Changing a minibinder against a Fur family transcriptional regulator

Target, a Fur family regulator from Acaryochloris (possibly one domain of it): MQQQADKIIQTLKSKGVRVTPQRFAVYADLLARSDHPTAEQISSHFNQDVPTSSQATIYKTLQALRDVGLVREVLLEEGVCRYDANIDPHHHFRCQSCSEVEDIAWEQFQTPNFQGLRPGLQVNHYELTLHGYCDRCQSA

Starting minibinder, 84 residues: SEERRRRAERVLDRRENYFSYPQAFSMYMAYKLEGKSTSRARQLREVYDRYIRELSELTGVPEEEVRKVIREFLKKLDKAFEEA

Predicted structure:
């Protein structure tokens, strides 16, 4: 309990983020989940029993965490921004039926051959997003 | 009692408590507003007391012992925020 909180506080400090209760709580929540929530889902979770945080405050907190690289945006659908505190390189699978998102280990795929690209392009980064149907939705 | 206290601490450290970070934030807010008589402070105290009961039921630890552990944790957390 205390050891986990201390690690989170140290991580926030190491990125030069002023450690506030809000930033701590939102970051800790994202670290504990794997469902890649939207800002609205995070806000609903924080306000489900008593209002503690405005939607604007949640969004500003997410922006602060993103700006220092502790949280990344995951854009798997047009107009839907999801958040992930797992910043290590990885790929995603999205079920087109239930909208669940799964992480795929980076090493599951060999690096694509980029030699066919126009010679003037410099590739610094890539990631794969797979779209399909999970086993739960196929058997339903 | 020491076993009961350890059990309460384990609840806060276990994976099932990840949904409790928003709850922990509500409990922290209640802690910061302790002694206030506003409508918000009252609502937060009611939520705080409900969460204590839920933790007590989950762990089998009496509510009084859960309150001591949670209050100590919130005090340490608050101190860490002040030092940051």
């Amino acid at each position: 309990m205390q050891q986990q909180a201390d690690k989170i506080i140290q991580t926030l400090k190491s990125k030069g983020v002023r450690v506030t209760p809000q930033r701590f709580a939102v970051y800790a929540d994202l670290l504990a989940r794997s469902d890649h929530p939207t800002a609205e889902q995070i806000s609903s979770h924080f306000n489900q029993d008593v209002p503690t945080s405005s939607q604007a405050t949640i969004y500003k907190t997410l922006q602060a965490l993103r700006d220092v690289g502790l949280v990344r945006e995951v854009l798997l659908e047009e107009g839907v921004c999801r958040y992930d505190a797992n910043i290590d390189p990885h790929h995603h699978f999205r079920c087109q039926s239930c909208s669940e998102v799964e992480d795929i280990a980076w090493e599951q795929f060999q690096t694509p051959n980029f030699q066919g690209l126009r010679p003037g392009l410099q590739v610094n980064h890539y990631e794969l997003t797979l779209h399909g149907y999970c086993d739960r939705c196929q058997s339903a | 009692s020491e076993e009961r206290r350890r059990r309460a601490e384990r609840v806060l450290d276990r994976r099932e408590n990840y949904f409790s970070y928003p709850q922990a934030f509500s409990m922290y807010m209640a802690y910061k507003l302790e002694g206030k008589s506003t409508s918000r402070a009252r609502q937060l105290r009611e939520v705080y007391d409900r969460y204590i009961r839920e933790l007590s039921e989950l762990t089998g630890v009496p509510e009084e012992e859960v309150r001591k552990v949670i209050r100590e944790f919130l005090k340490k957390l608050d101190k860490a925020f002040e030092e940051a």

The site runs from the target's Met1 and first helix, through Val19, Pro21, Phe24 and Ala28, to His45, Phe46 and the loop from Asp49 to Ser53. It is largely nonpolar, with acidic groups at Asp29 and Asp49. The binder meets it mainly with its second, third and fourth helices.

All structures here are computed, and each change in binding reflects a model's judgement of the interface rather than a measurement. Every step is compared with the baseline, the best design so far.

Step 1. What does E54R do in the binder's third helix?

Result: Computed binding stays about level. Neither Glu54 nor Arg54 keeps a steady contact with the target, which may be why reversing the charge matters so little. The starting design remains the baseline.

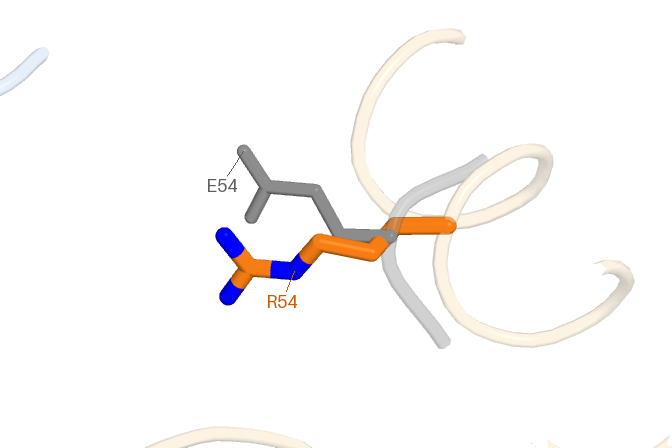
E54R, with no target residue near enough to draw; in close-ups the old side chain is gray, the new one orange and target residues blue. These views use one predicted model apiece and draw its polar contacts as dashes; the text follows the consensus of the predictions, so the two can differ.

Step 2. What happens with F25A/R40V, in the second and third helices?

Result: The modelled interface deteriorates sharply. The binder's Phe25 lies against target Pro21, Gln22, Ala25, Phe46 and Thr52, whereas alanine reaches only Phe46. Position 40 just grazes the target's loop as either arginine or valine. Losing the large ring is a plausible cause, though the changes come together and cannot be separated. Both are dropped.

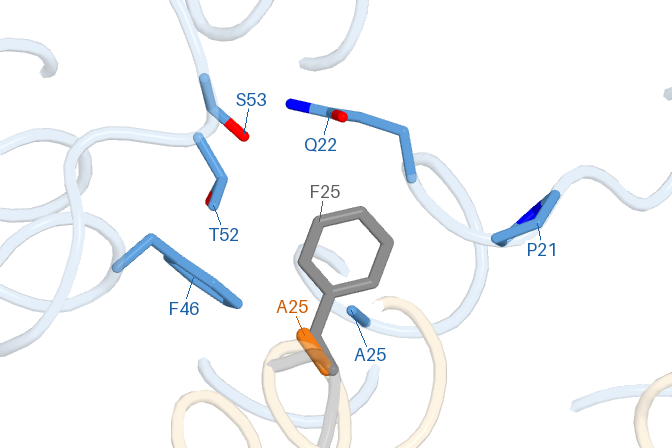
F25A beside target Pro21, Gln22, Ala25, Phe46, Thr52 and Ser53.

Step 3. How does E9Y fare in the first helix?

Result: It ranks about the same and is not kept. Binder position 9 has no lasting contact before or after, so the new ring finds nothing on the target to cover. Binder Tyr21 loses its hydrogen bond to target Gln4 at no evident cost.

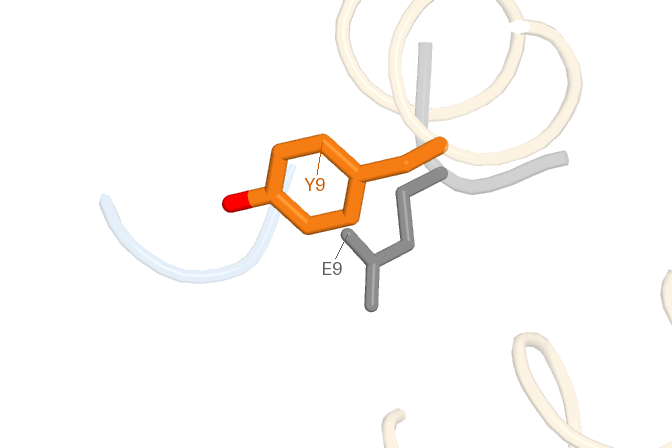
E9Y, with no target residue in drawing range.

Step 4. What comes of P22D/A84L, in the second helix and at the chain's end?

Result: The pair underperforms in silico. Binder Pro22 rests on target Asp29, His45 and Phe46. Aspartate keeps the His45 and Phe46 contacts and hydrogen-bonds to His45 and Gln48, but it also brings a negative charge near Asp29 and an aromatic ring, which may be unfavorable. Binder position 84 trades target Val19 for Arg18. Either change could be responsible, and neither stays.

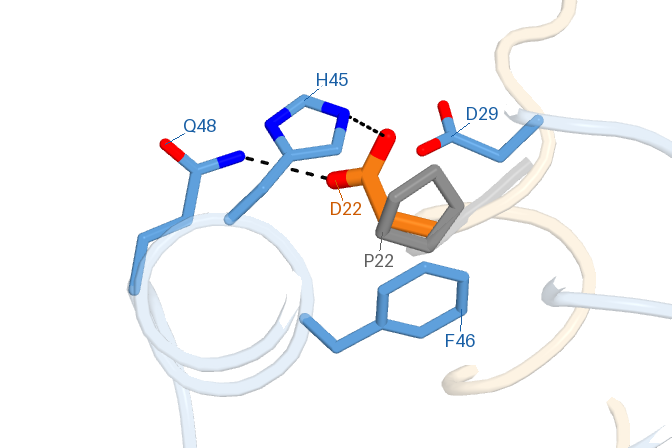
P22D with target Asp29, His45, Phe46 and Gln48.

Step 5. What does F25Q do in the second helix?

Result: Computed binding goes down. The binder's glutamine still touches target Ala25 and Phe46 but gives up Pro21, Gln22 and Thr52. As this change comes alone, it shows that phenylalanine is preferred here, probably because a broad nonpolar ring covers the patch better than a slim polar chain or the earlier alanine. Phe25 stays.

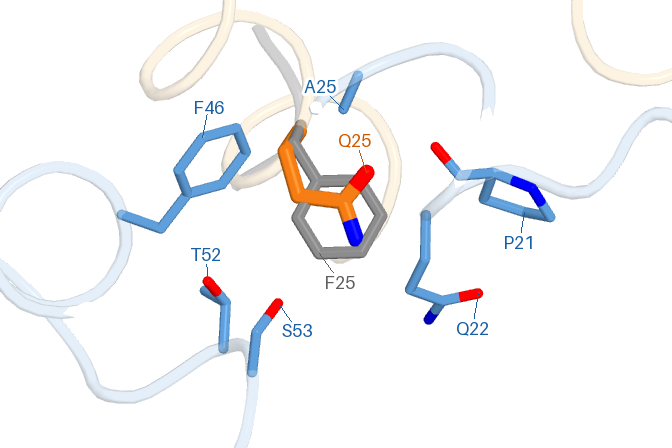
F25Q among target Pro21, Gln22, Ala25, Phe46, Thr52 and Ser53.

Step 6. How does D13E fare in the first helix?

Result: It outperforms the baseline in silico. Binder Asp13 lies against target Met1 and hydrogen-bonds to its backbone, while the longer Glu13 holds no steady contact, so the position's own contacts do not explain the gain. Elsewhere, binder Arg40 gains a hydrogen bond to the backbone of target Thr52, and binder Tyr21 and Ala84 reach target Phe24 and Lys13, respectively. The binder may be settling a little differently. D13E joins the baseline.

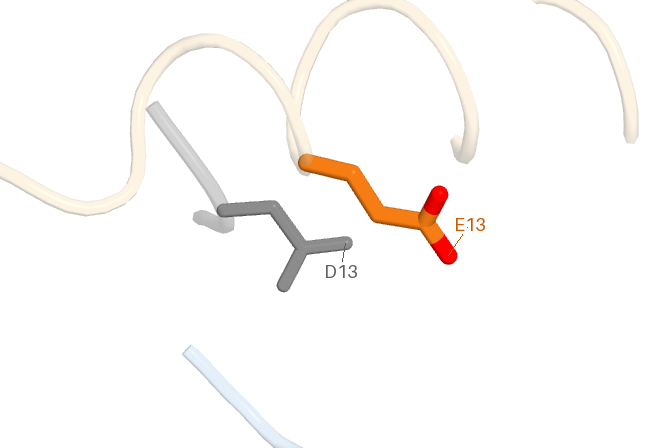
D13E, with the old binder laid onto the new pose and no target residue close enough to show.

Step 7. What happens with Y21A/P22A in the second helix?

Result: The modelled interface improves. Binder Ala21 keeps the tyrosine's contacts with target Ala28 and Asp29 but not with Phe24 or Ala32. Binder Ala22 keeps target His45 and Phe46 and lets go of Asp29. Small, helix-friendly residues may let this helix sit more comfortably, though neither change can take the credit alone. The baseline now carries D13E/Y21A/P22A.

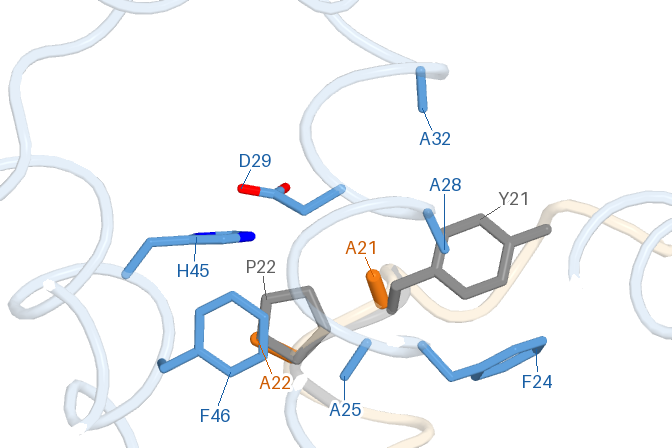
Y21A/P22A facing target Phe24, Ala25, Ala28, Asp29, Ala32, His45 and Phe46.

Step 8. What comes of Q23R, also in the second helix?

Result: Computed binding holds roughly steady. Arginine could pair with target Asp49, but here it only brushes that residue, as the binder's glutamine does. Some fourth-helix contacts with target Met1, Ala5 and Phe24 slip away. The change is left out.

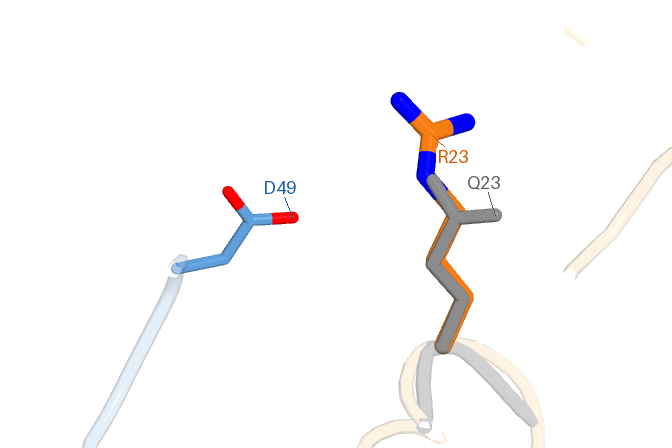
Q23R near target Asp49.

Step 9. What does Y18R/F81V do, in a loop and the fourth helix?

Result: It ranks far worse. Binder position 18 has no stable contact in either form. Binder Phe81 lies on target Val19, Pro21 and Phe24, and the shorter valine touches Val19, Thr20 and Pro21 without reaching Phe24. A new salt bridge from binder Glu83 to target Lys13 does not rescue the design. The lost ring contact is a suspect, but this pair cannot establish that. Both changes are discarded.

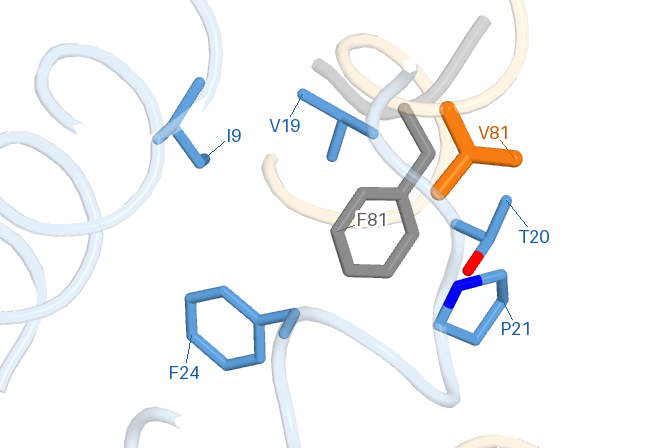
F81V with target Ile9, Val19, Thr20, Pro21 and Phe24.

Step 10. How does F19S/Y51N fare, in a loop and the third helix?

Result: The modelled interface deteriorates. Binder Tyr51 hydrogen-bonds to target Asp49, and the shorter asparagine loses that link. Binder position 19 makes no steady contact as phenylalanine or serine. The missing bond may matter, but the pair leaves the cause open, and the baseline stands.

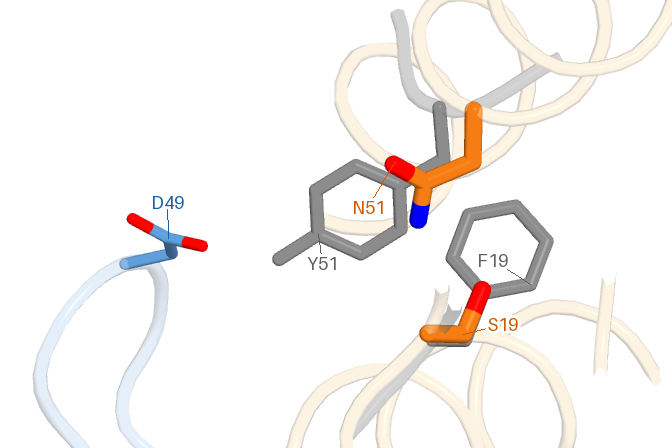
Y51N/F19S, with target Asp49 drawn.

Step 11. What happens when Q23R/F81V are combined?

Result: Computed binding goes down steeply. Binder Arg23 has no lasting contact, and Val81 again misses target Phe24. Since Q23R alone makes little difference on this baseline, F81V is the likely cause. Neither is kept.

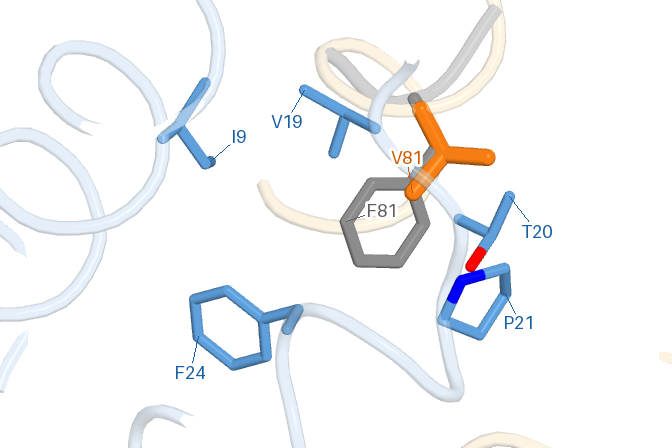
F81V against target Ile9, Val19, Thr20, Pro21 and Phe24.

Step 12. What comes of S26L/F81V, in the second and fourth helices?

Result: This pair underperforms by a wide margin in silico. Binder Leu26 rests on target Val50, which serine only skims, while Val81 once more trades target Phe24 for Thr20. The bond from binder Arg40 to target Thr52 also goes. Whatever the leucine adds does not offset the losses, and the baseline is unchanged.

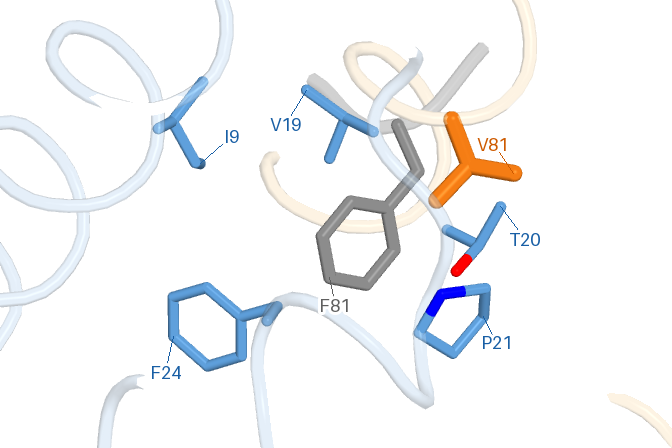
F81V and the nearby target Ile9, Val19, Thr20, Pro21 and Phe24.

Step 13. What does Q23R/E54R do?

Result: It ranks worse and is dropped, although each change was about neutral alone, E54R on the starting design. Binder Arg23 now forms a salt bridge with target Asp49, and Arg54 still has no steady partner. Binder Phe73 loses target Met1 and Ala5, and Leu77 loses target Phe24, but the same happens with Q23R alone, so the contacts do not explain the decline. A new salt bridge is no guarantee of better predicted binding.

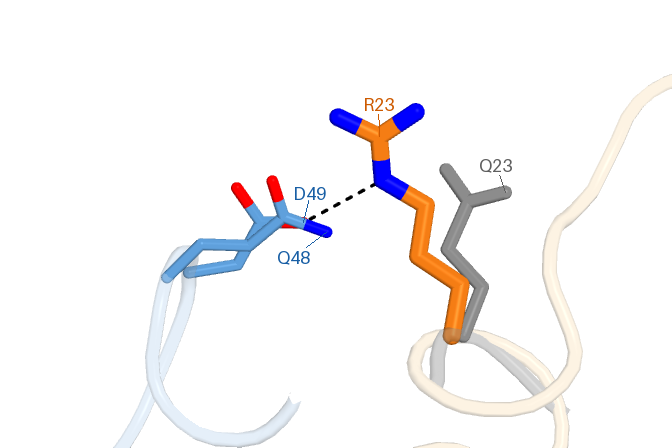
Q23R beside target Gln48 and Asp49.

Step 14. How does M29V/F81V fare, in the second and fourth helices?

Result: The modelled interface deteriorates badly. Binder Met29 reaches target Thr52, which the shorter valine does not, and Val81 again lacks target Phe24. Every pair containing F81V has fallen far, pointing to that shared change and leaving the cost of M29V unknown. Neither is carried forward.

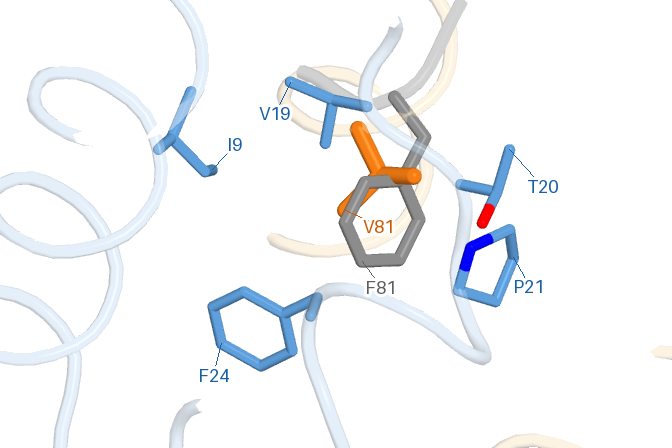
F81V, shown with target Ile9, Val19, Thr20, Pro21 and Phe24.

Step 15. What happens with S26L alone?

Result: It performs on a par with the baseline in silico. Binder Leu26 lies against target Val50 and Thr52, firmer contact than serine makes, yet brings no clear gain and is not adopted. Its neutrality further implicates F81V in step 12.

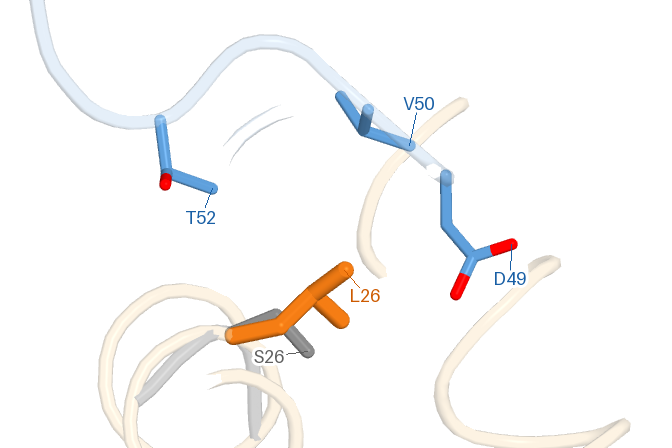
S26L next to target Asp49, Val50 and Thr52.

Step 16. What comes of F19S alone?

Result: Computed binding goes down, though binder position 19 has no steady target contact either way. Across the interface, binder Arg40, Val47 and Tyr51 lose their links to target Thr52, Val50 and Asp49, respectively. Phe19 may support the binder's own fold and so help place the third helix, and it stays. The decline in step 10 therefore need not come from Y51N.

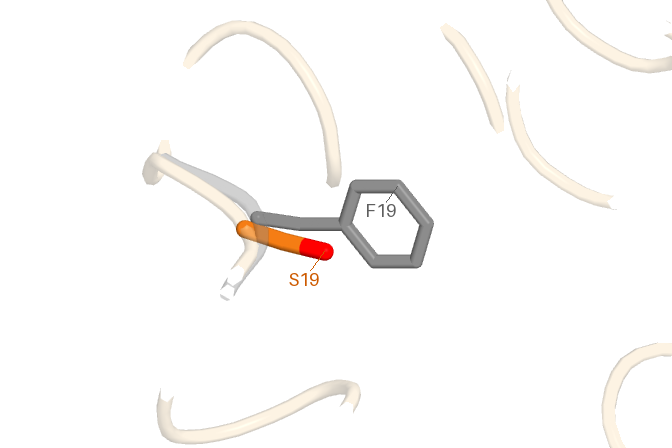
F19S, with no target residue near enough to appear.

Step 17. What does Y28A do in the second helix?

Result: The variant ranks worse. Binder Tyr28 leans on target Pro21, a favorable kind of pairing between an aromatic ring and proline, and alanine loses that contact. Binder Phe73 and Leu77 also let go of target Ala5 and Phe24, respectively. The ring probably helps cover Pro21, and it is retained.

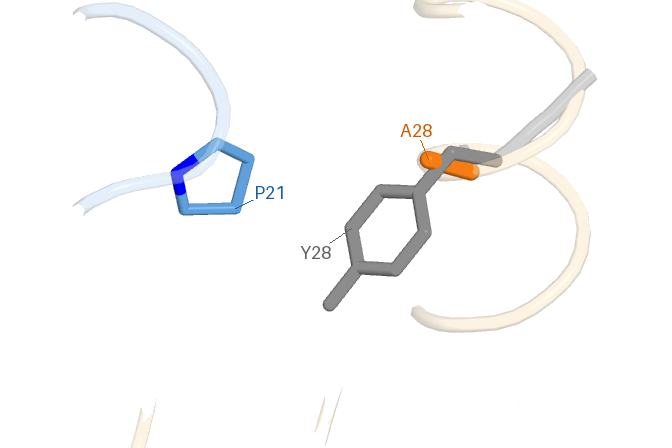
Y28A opposite target Pro21.

Step 18. How does F81L fare in the fourth helix?

Result: It underperforms heavily in silico, and the variant cannot be placed reliably on the target, so its contacts are unknown. Leucine, like valine, is nonpolar, which suggests that the patch at target Val19, Pro21 and Phe24 needs the size and flat shape of a ring. Binder Phe81 stays.

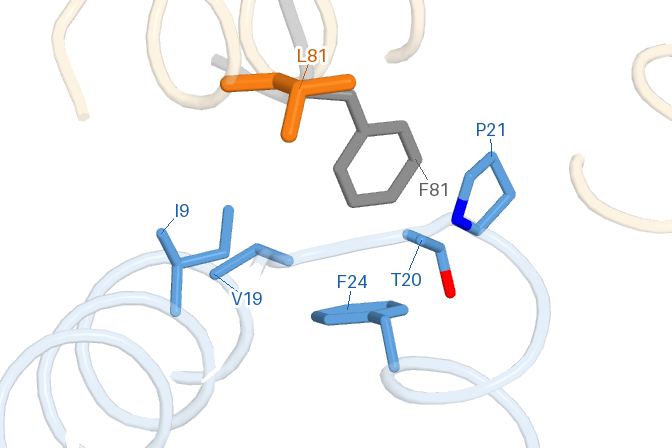
F81L laid onto the earlier design's pose, with target Ile9, Val19, Thr20, Pro21 and Phe24.

The best design overall carries D13E/Y21A/P22A. It ranks better than the start, and its interface is predicted with confidence.

Its sequence is: SEERRRRAERVLERRENYFSAAQAFSMYMAYKLEGKSTSRARQLREVYDRYIRELSELTGVPEEEVRKVIREFLKKLDKAFEEA

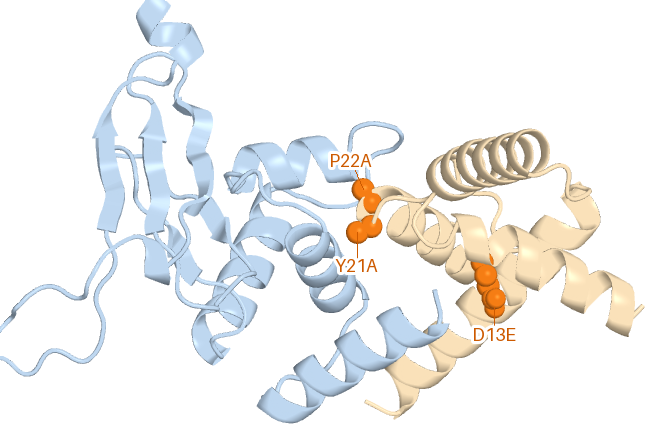
The whole final complex, with the target pale blue, the binder pale orange and side chains that differ from the start as orange spheres.

What does this target want from a binder?

The predictions favor aromatic rings around target Pro21. Binder Phe81 covers it together with Val19 and Phe24, binder Phe25 bridges it to Phe46 and Thr52, and binder Tyr28 adds another contact. Every replacement tried at these positions comes with lower computed binding, most consistently and severely at 81.

Alanines at binder positions 21 and 22, facing target Ala28, Asp29, His45 and Phe46, are favored as a pair. Glutamate is preferred to aspartate at 13 and phenylalanine to serine at 19, apparently for indirect reasons.

The rest of the modelled interface is not tested residue by residue. Binder Phe73 and Leu77 meet the target's N-terminal stretch and Phe24, while Met29, Leu44 and Val47 give nonpolar cover to the loop at target Val50 and Thr52. Binder Arg40 and Tyr51 supply hydrogen bonds to that loop, and Ala84 touches target Val19.

The predictions argue against shrinking the key rings or making them polar, and against the combinations P22D/A84L and Q23R/E54R. Extra contacts at the edge, such as a salt bridge to target Asp49 or leucine against target Val50, bring no predicted gain here.